# A nanobody against a chytrid cofilin

The starting design is a 126-residue nanobody modelled against cofilin, an actin-binding protein, from Chytridiomycetes.

Target: MSSGVGIHDDVIARFEEMKLRHQHAYIVCKVSADGSQIVVDQILSTAESLCLGTEATYAKFVQALPEKEGRYGIMDLKYDIGLEGLRNKLIFISWNPDSGSIRSRMIYASSKAALCQRLDGIHSEVQCTDASDVSFESVFENVAPKGAIPFSKPATPNEE

Starting design: QVQLQESGGGLVAAGGSLRLSCAASGNTFSLYMMGWYRQAPGKERELVASINTGGYAYYADSVKGRFTISRDNAKNTVYLAMASLKPEDTAVYYCAAREAYIGGVLYYYSREYLYWGQGTQVTVSS

Here is the predicted structure of the unmutated complex.
């Protein structure tokens, strides 16, 4: 049952770009100011993410989350397993902080299912309500396969 | 292409320590993920530890807490410090390398991109 909140076409278009073309490392979505639909709030490109590595990319994602309002995150999580090369997993993060208003918490809780149904190919969903459960350590351990380690940018000889 | 040469193997008593070294030659070492595999007689080769270009390390459960992998990019060398050795650690230990990125795109698994050393024997006596 949907909340009556629609989903802006840009959300689906950006997700398809992430899924099929690996163009985005994460997409942050919010309910629009008039409460009518879920819209794209912020995006980080794959190119920037590969320069940062997994943990720093996740830190930028967390910096985009307001303390007292909900958000949804769609993330192409990258990691290394053994010497098998770079791997990835599409994950959905529901940020619905306990410190949010009753209205914010209700609208984000009720709108989640409709959005998730439109995002075919999400491997894992994580519900986060505070700094502890949205931490990199908590989410990475929750969704990454056994033996996975965060991806890091290679050091360059002339980089300080 | 990278060439890998292990050293530091040998015979050691149970409870003892060894440090394996793997010197890499060829192209830029800093672009490689490095790892140590081992193969005991009659067993399949298994990953013991790996370290990515940023220094994050993975350890197999059987060695966690006893072995430490590290890298020195200035010397093109990866190390495996082995402590509290057990007879079941007896194996040929192989250094391995995989180039982390080619061309700045996501890079999927291929055996064609994994380089191996010749191996060094570690024997742990009771």
């Amino acid at each position: 049952m949907s909340s009556g909140v629609g989903i802006h076409d840009d959300v689906i278009a950006r997700f398809e770009e992430m899924k099929l073309r690996h163009q985005h490392a994460y997409i942050v979505c919010k309910v629009s100011a008039d409460g009518s639909q879920i819209v794209v709030d912020q995006i980080l490109s794959t190119a920037e993410s590969l320069c940062l590595g997994t943990e720093a990319t996740y830190a930028k994602f967390v910096q985009a989350l307001p303390e007292k309002e909900g958000r949804y995150g769609i993330m192409d999580l990258k990691y290394d397993i053994g010497l098998e090369g770079l791997r990835n997993k599409l994950i959905f993060i529901s940020w619905n902080p306990d410190s949010g208003s009753i209205r914010s918490r209700m609208i984000y809780a009720s709108s989640k299912a409709a959005l998730c149904q439109r995002l075919d190919g999400i491997h894992s969903e994580v519900q986060c309500t505070d700094a502890s459960d949205v931490s990199f350590e908590s989410v990475f351990e929750n969704v990454a396969p056994k033996g996975a380690i965060p991806f890091s940018k290679p050091a360059t000889p002339n980089e300080e | 292409q990278v060439q890998l040469q292990e050293s530091g193997g040998g015979l050691v008593a149970a409870g003892g320590s060894l440090r394996l070294s793997c010197a890499a030659s060829g192209n830029t070492f800093s672009l490689y993920m490095m790892g140590w595999y081992r193969q005991a007689p009659g067993k399949e080769r298994e990953l013991v530890a790996s370290i990515n270009t940023g220094g994050y390390a993975y350890y197999a459960d059987s060695v966690k807490g006893r072995f430490t992998i590290s890298r020195d990019n200035a010397k093109n060398t990866v190390y495996l410090a082995m402590a509290s050795l057990k007879p079941e650690d007896t194996a040929v230990y192989y250094c391995a390398a995989r180039e982390a990125y080619i061309g700045g795109v996501l890079y999927y698994y291929s055996r064609e991109y994994l380089y191996w050393g010749q191996g060094t024997q570690v024997t742990v006596s009771s």

Numbering runs sequentially along each chain, not by an antibody scheme. The structures and all effects on binding are computed estimates, and none has been measured.

The nanobody grips two stretches of the target. Its Met33, Tyr37, Ser50, Arg98 and Leu114 surround cofilin's loop residue Leu83. Its CDR2 lies along the target segment from Gly147 to Pro154, with Asn52 also hydrogen-bonding to cofilin's Asp80. In the framework, Asp61 forms a salt bridge with target Lys146.

Each trial alters the best design so far, called the parent. Changes always refer to the nanobody.

## Trial 1: Met33Leu and Thr53Ala

Met33 in CDR1 rests against target Asp80 and Leu83. Thr53 in CDR2 hydrogen-bonds to the backbone of target Ser152 and touches Pro154.

The pair is predicted to stabilize the complex and is carried forward. Leu33 only grazes target Asp80, Leu83 and Gly85, while Ala53 keeps the proline contact without the hydrogen bond. These sparser contacts do not explain the gain, and neither change can be credited alone.

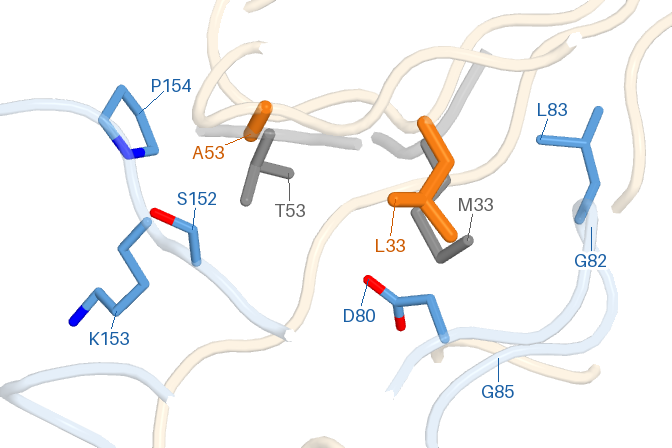
Met33Leu and Thr53Ala near target Asp80, Leu83, Ser152 and Pro154, with old side chains gray, new ones orange and target residues blue. Throughout, dashed lines are the polar contacts of just the one model drawn; the description keeps to bonds found in a majority of the models.

## Trial 2: Ala53Asp and Gly54Asn

Ala53 sits against target Pro154, and its CDR2 neighbor Gly54 brushes target residues 152 to 154.

The prediction is severely damaging, so the parent stands. No reliable binding arrangement emerges. Larger polar side chains may crowd this close approach to the target's chain.

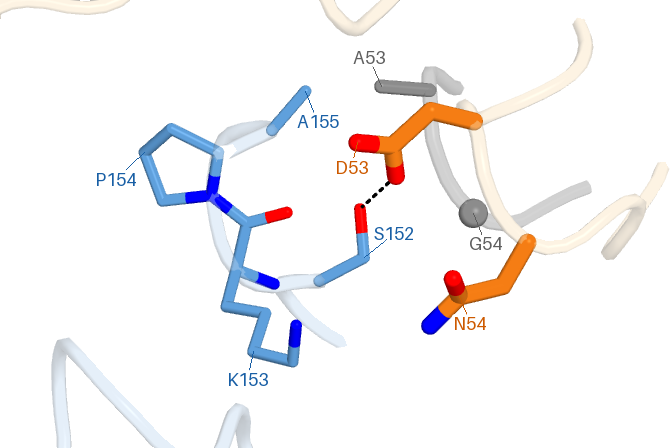
Ala53Asp and Gly54Asn beside target Ser152, Lys153 and Pro154.

## Trial 3: Tyr56Phe and Tyr101Lys

Tyr56 in CDR2 hydrogen-bonds to Glu55 on a target helix and lies against target Ile149, Pro150 and Ser152. Tyr101 in CDR3 skims target Lys153.

The changes are predicted to be tolerated but bring no gain and are not kept. The nanobody shifts, with Phe56 touching target Glu55 and Pro150 and Lys101 finding no lasting partner. The hydroxyl at 56 seems dispensable, although new contacts from the nanobody's Tyr32 and Leu33 may compensate.

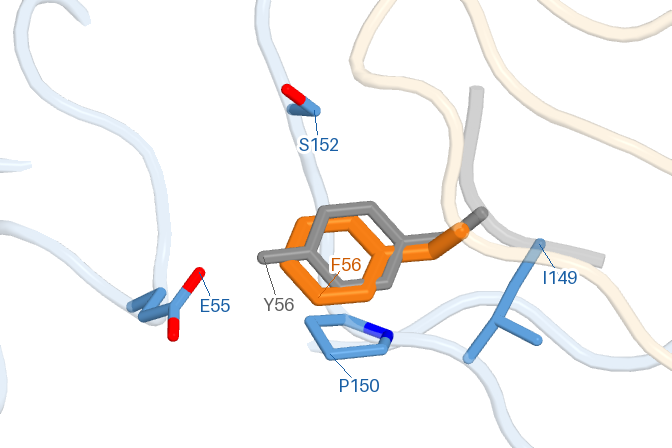
Tyr56Phe with target Glu55, Ile149, Pro150 and Ser152.

## Trial 4: Tyr58Leu and Gly103Asn

Tyr58 in CDR2 covers target Gly147, while Gly103 in CDR3 has no stable contact.

This design comes out far behind in the prediction and is dropped. Its placement on cofilin is uncertain. A flat ring can lie close over glycine in a way branched leucine may not, though losing flexibility at 103 could also matter.

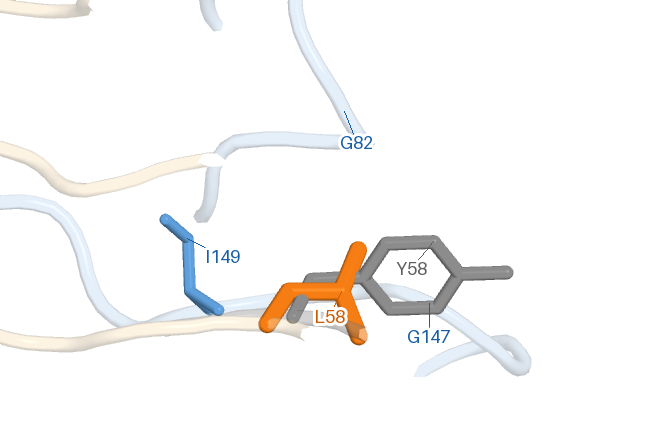
Tyr58Leu near target Gly82, Gly147 and Ile149.

## Trial 5: Tyr32His

Tyr32 in CDR1 makes no consistent contact with the target.

Histidine is predicted to stabilize the complex greatly and joins the parent. It hydrogen-bonds to target Asp80 and leans on Phe151. The nanobody resettles: its Leu33 meets target Asp80 and its Leu47 meets Gly82 and Leu83, while its Leu31 and Leu114 lose their contacts. A compact polar ring plausibly suits this spot between a carboxylate and an aromatic side chain.

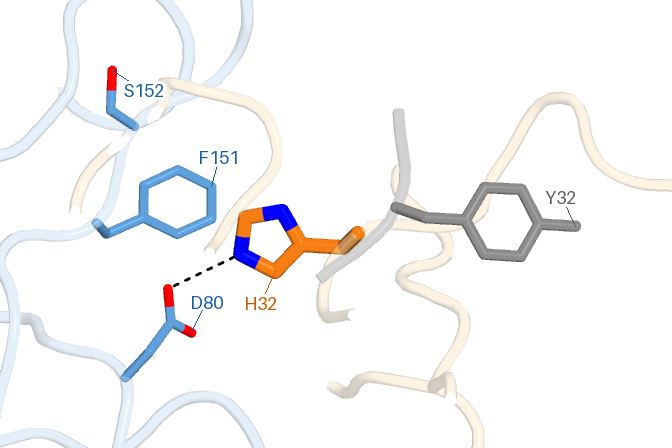
Tyr32His beside target Asp80, Phe151 and Ser152.

## Trial 6: Tyr58Arg and Tyr107Gln

Tyr58 still covers target Gly147. Tyr107 in CDR3 lightly touches target His22 and Leu50.

The predicted destabilization is large, and both changes are discarded. The model cannot place this nanobody with confidence. Arginine would replace the ring with a positive charge near target Lys146, a possible cause that cannot be separated from the glutamine's effect.

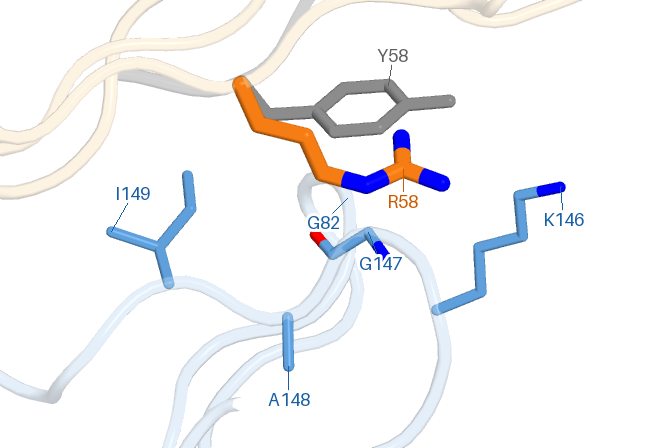
Tyr58Arg near target Lys146, Gly147 and Ile149.

## Trial 7: His32Lys and Tyr107Ile

His32 engages target Asp80 and Phe151, while Tyr107 lies at the edge of target His22 and Leu50.

The parent stays, as this pair falls far behind in the prediction. Despite its positive charge, Lys32 leaves the aspartate for target Lys153 and Pro154. Ile107 reaches target Leu50, Leu86 and Phe151, but the nanobody's Ser50 and Tyr56 each lose a contact. The added hydrophobic contacts apparently cannot offset these losses.

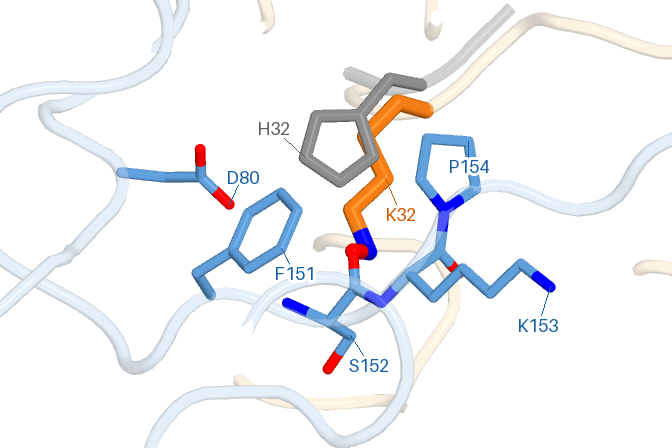
His32Lys among target Asp80, Phe151, Lys153 and Pro154.

## Trial 8: Tyr107Gly and Tyr109Gln

In CDR3, Tyr107 has only glancing contact with target His22 and Leu50, and Tyr109 has no steady partner.

Removing both rings is predicted to be advantageous, and this design becomes the parent. Gly107 grazes target Leu50 and Gln109 remains unengaged, but the intervening Tyr108 gains contact with target Lys153. Less bulk or more flexibility may let the loop settle, though the two contributions are not separated.

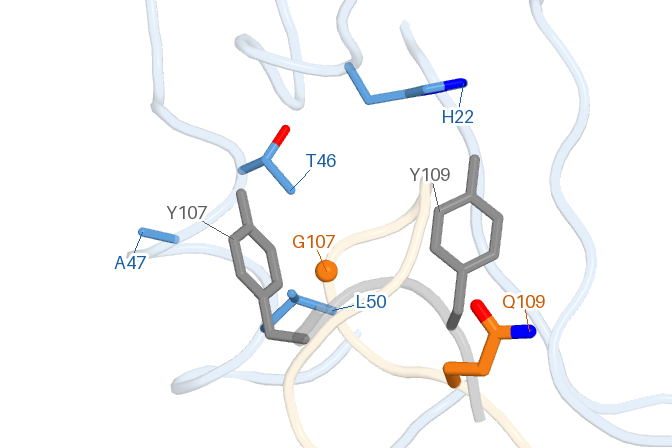
Tyr107Gly and Tyr109Gln near target His22, Thr46 and Leu50.

## Trial 9: Ala100Val and Leu106Pro

Both positions lie in CDR3. Ala100 has no persistent contact, whereas Leu106 nestles against target His22, Leu86 and Asn88.

The prediction is essentially level, and the parent is retained. Pro106 only brushes target Arg21 and His22, but Val100 picks up Leu86. The nanobody's Ile102 gains target Leu50 and Phe151 as its Tyr108 loses Phe151 and Lys153. The loop appears to trade one set of contacts for a comparable one.

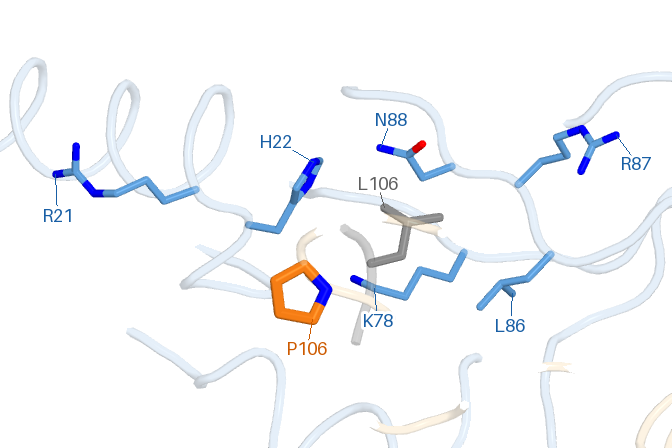
Leu106Pro with target Arg21, His22, Leu86 and Asn88.

## Trial 10: Tyr56Ile

Tyr56 hydrogen-bonds to target Glu55 and spreads across Ile149, Pro150 and Ser152.

Isoleucine is predicted to be highly damaging and is rejected. No dependable complex is modelled. Since phenylalanine was tolerated in trial 3, the broad aromatic ring probably matters more than the hydroxyl or hydrophobicity alone.

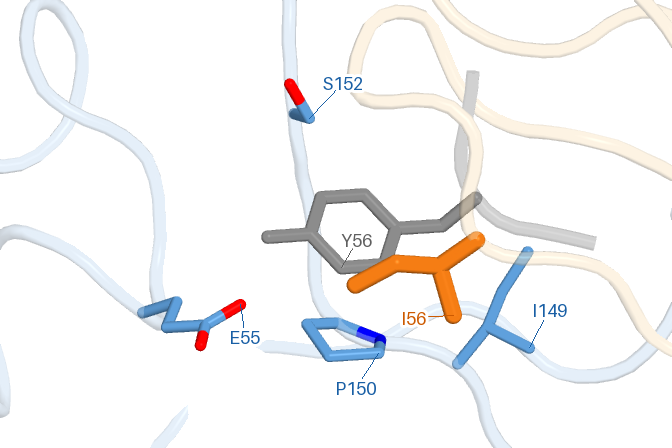
Tyr56Ile with target Glu55, Ile149, Pro150 and Ser152.

## Trial 11: Asn52Tyr and Ala53Arg

Asn52 links the two target stretches, hydrogen-bonding to Asp80 and the Pro150 backbone while touching Ile149. Ala53 meets target Pro154.

Together the changes are predicted to destabilize the complex sharply, and neither is kept. The binding arrangement becomes unclear. Both add considerable bulk where CDR2 runs close to cofilin, so crowding is a likely cause.

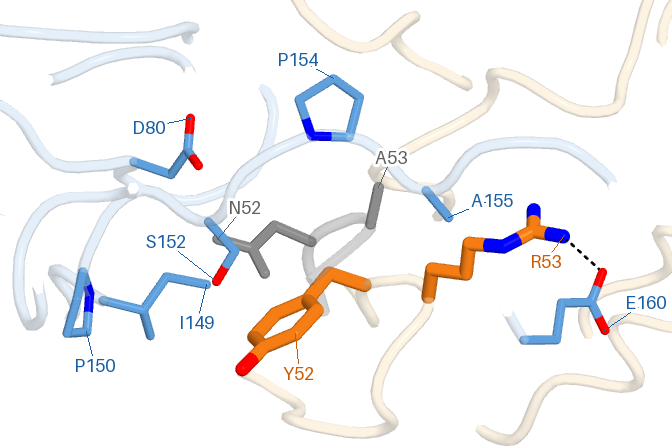
Asn52Tyr and Ala53Arg near target Asp80, Pro150, Ser152 and Pro154.

## Trial 12: Asn52Ser and Tyr58Lys

Asn52 bridges target Asp80 and Pro150, and Tyr58 lies over target Gly147.

Computed to trail the parent by a wide margin, this design is set aside. It has no convincing position on the target. Serine may be too short to make both hydrogen bonds, and lysine removes the ring at 58. Either could account for the result.

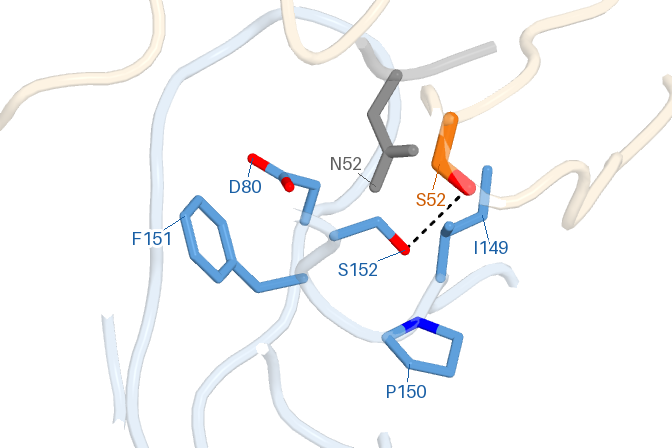
Asn52Ser with target Asp80, Ile149 and Pro150.

## Trial 13: His32Tyr and Leu33Ala

His32 contacts target Asp80 and Phe151. Beside it, Leu33 fits against target Asp80, Leu83 and Gly85.

The predicted damage is large, leaving the parent in place. Tyr32 disengages and Ala33 scarcely reaches target Leu83. As the nanobody shifts, its Leu47 and Ser50 lose contacts around target Gly82, while its Leu31 and Leu114 regain their old ones. This resembles a reversal of trial 5.

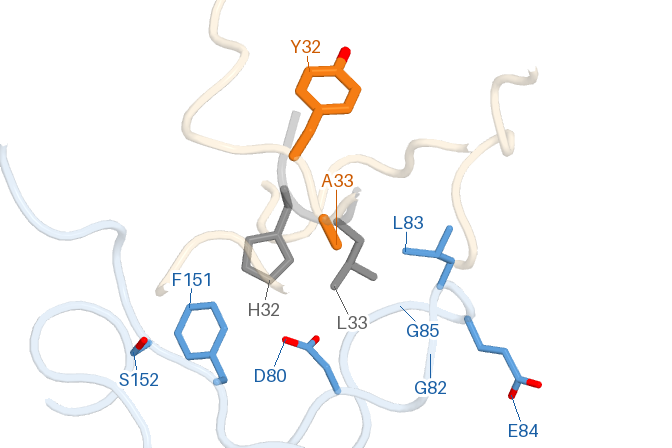
His32Tyr and Leu33Ala near target Asp80, Leu83, Gly85 and Phe151.

## Trial 14: Ser110Tyr

Ser110 in CDR3 hydrogen-bonds to the backbone of Leu86 in a target strand.

Tyrosine comes out far behind in the prediction and is not adopted. It touches target Gly85 and Leu86 and hydrogen-bonds to Asp80, while His32 loses its own bond to that aspartate. The nanobody also loses the backbone bond from Gly54 to target Ser152 and the contact from Tyr108 to target Lys153. The larger residue seems to displace better interactions than it supplies.

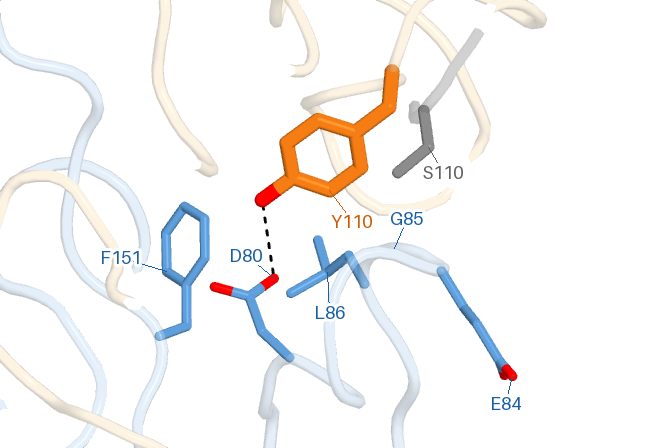
Ser110Tyr with target Asp80, Gly85 and Leu86.

## Trial 15: His32Tyr

His32 hydrogen-bonds to target Asp80 and rests on Phe151, and this time Leu33 stays in place.

Tyrosine is predicted to destabilize the complex, so histidine remains. Tyr32 keeps both interactions and adds target Ser152 and Pro154, yet the nanobody's Gly54 and Tyr108 lose the same contacts as in trial 14. Histidine's advantage may therefore be that it binds the aspartate without disturbing its neighbors. The milder setback than in trial 13 also suggests that Leu33 contributes.

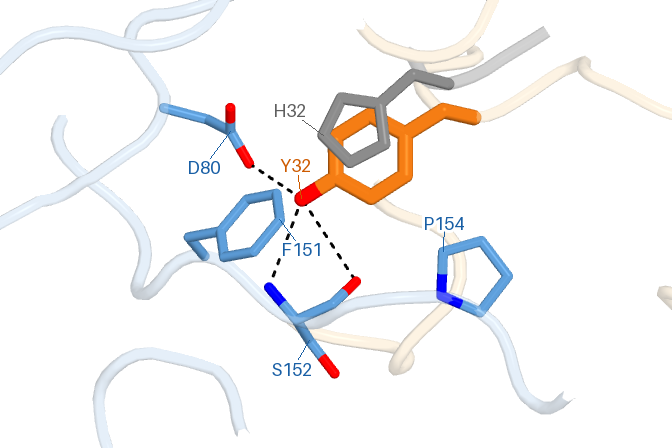
His32Tyr beside target Asp80, Phe151, Ser152 and Pro154.

## What the target favors

The best design is that of trial 8, carrying Tyr32His, Met33Leu, Thr53Ala, Tyr107Gly and Tyr109Gln. It comes out far ahead of the start in the prediction, with a confidently modelled interface.

Final design: QVQLQESGGGLVAAGGSLRLSCAASGNTFSLHLMGWYRQAPGKERELVASINAGGYAYYADSVKGRFTISRDNAKNTVYLAMASLKPEDTAVYYCAAREAYIGGVLGYQSREYLYWGQGTQVTVSS

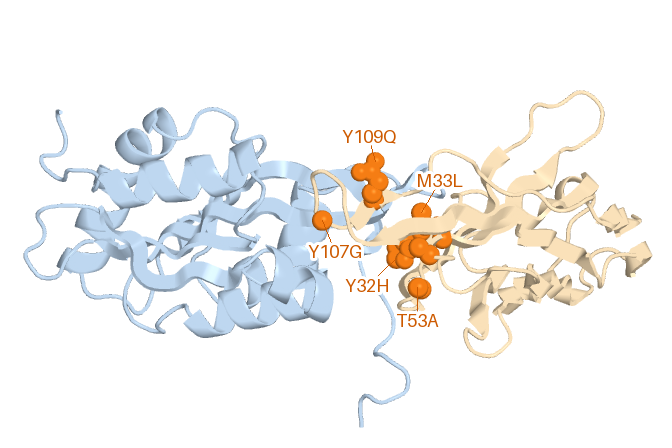
The final complex, with cofilin pale blue, the nanobody pale orange and side chains that differ from the start as orange spheres.

Around target Asp80, the predictions favor compact hydrogen-bonding partners: histidine at nanobody position 32 and probably asparagine at 52. Target Leu83 is enclosed by the nanobody's Leu33, Tyr37, Leu47, Ser50 and Arg98, of which only position 33 was varied.

Along cofilin's 147 to 154 segment, the predictions favor an aromatic ring at nanobody position 56. They also point to tyrosine at 58 and small residues at 53 and 54, though these were only altered in pairs. In CDR3 they favor the small Ser110 against the target backbone and the combination of Gly107 and Gln109, while positions 100, 101 and 106 appear more forgiving.

The changes to avoid are those that strip the CDR2 rings, crowd its close approach, or add bulk near target Asp80. Extra contacts bring no predicted benefit here when they displace the hydrogen bonds already in place.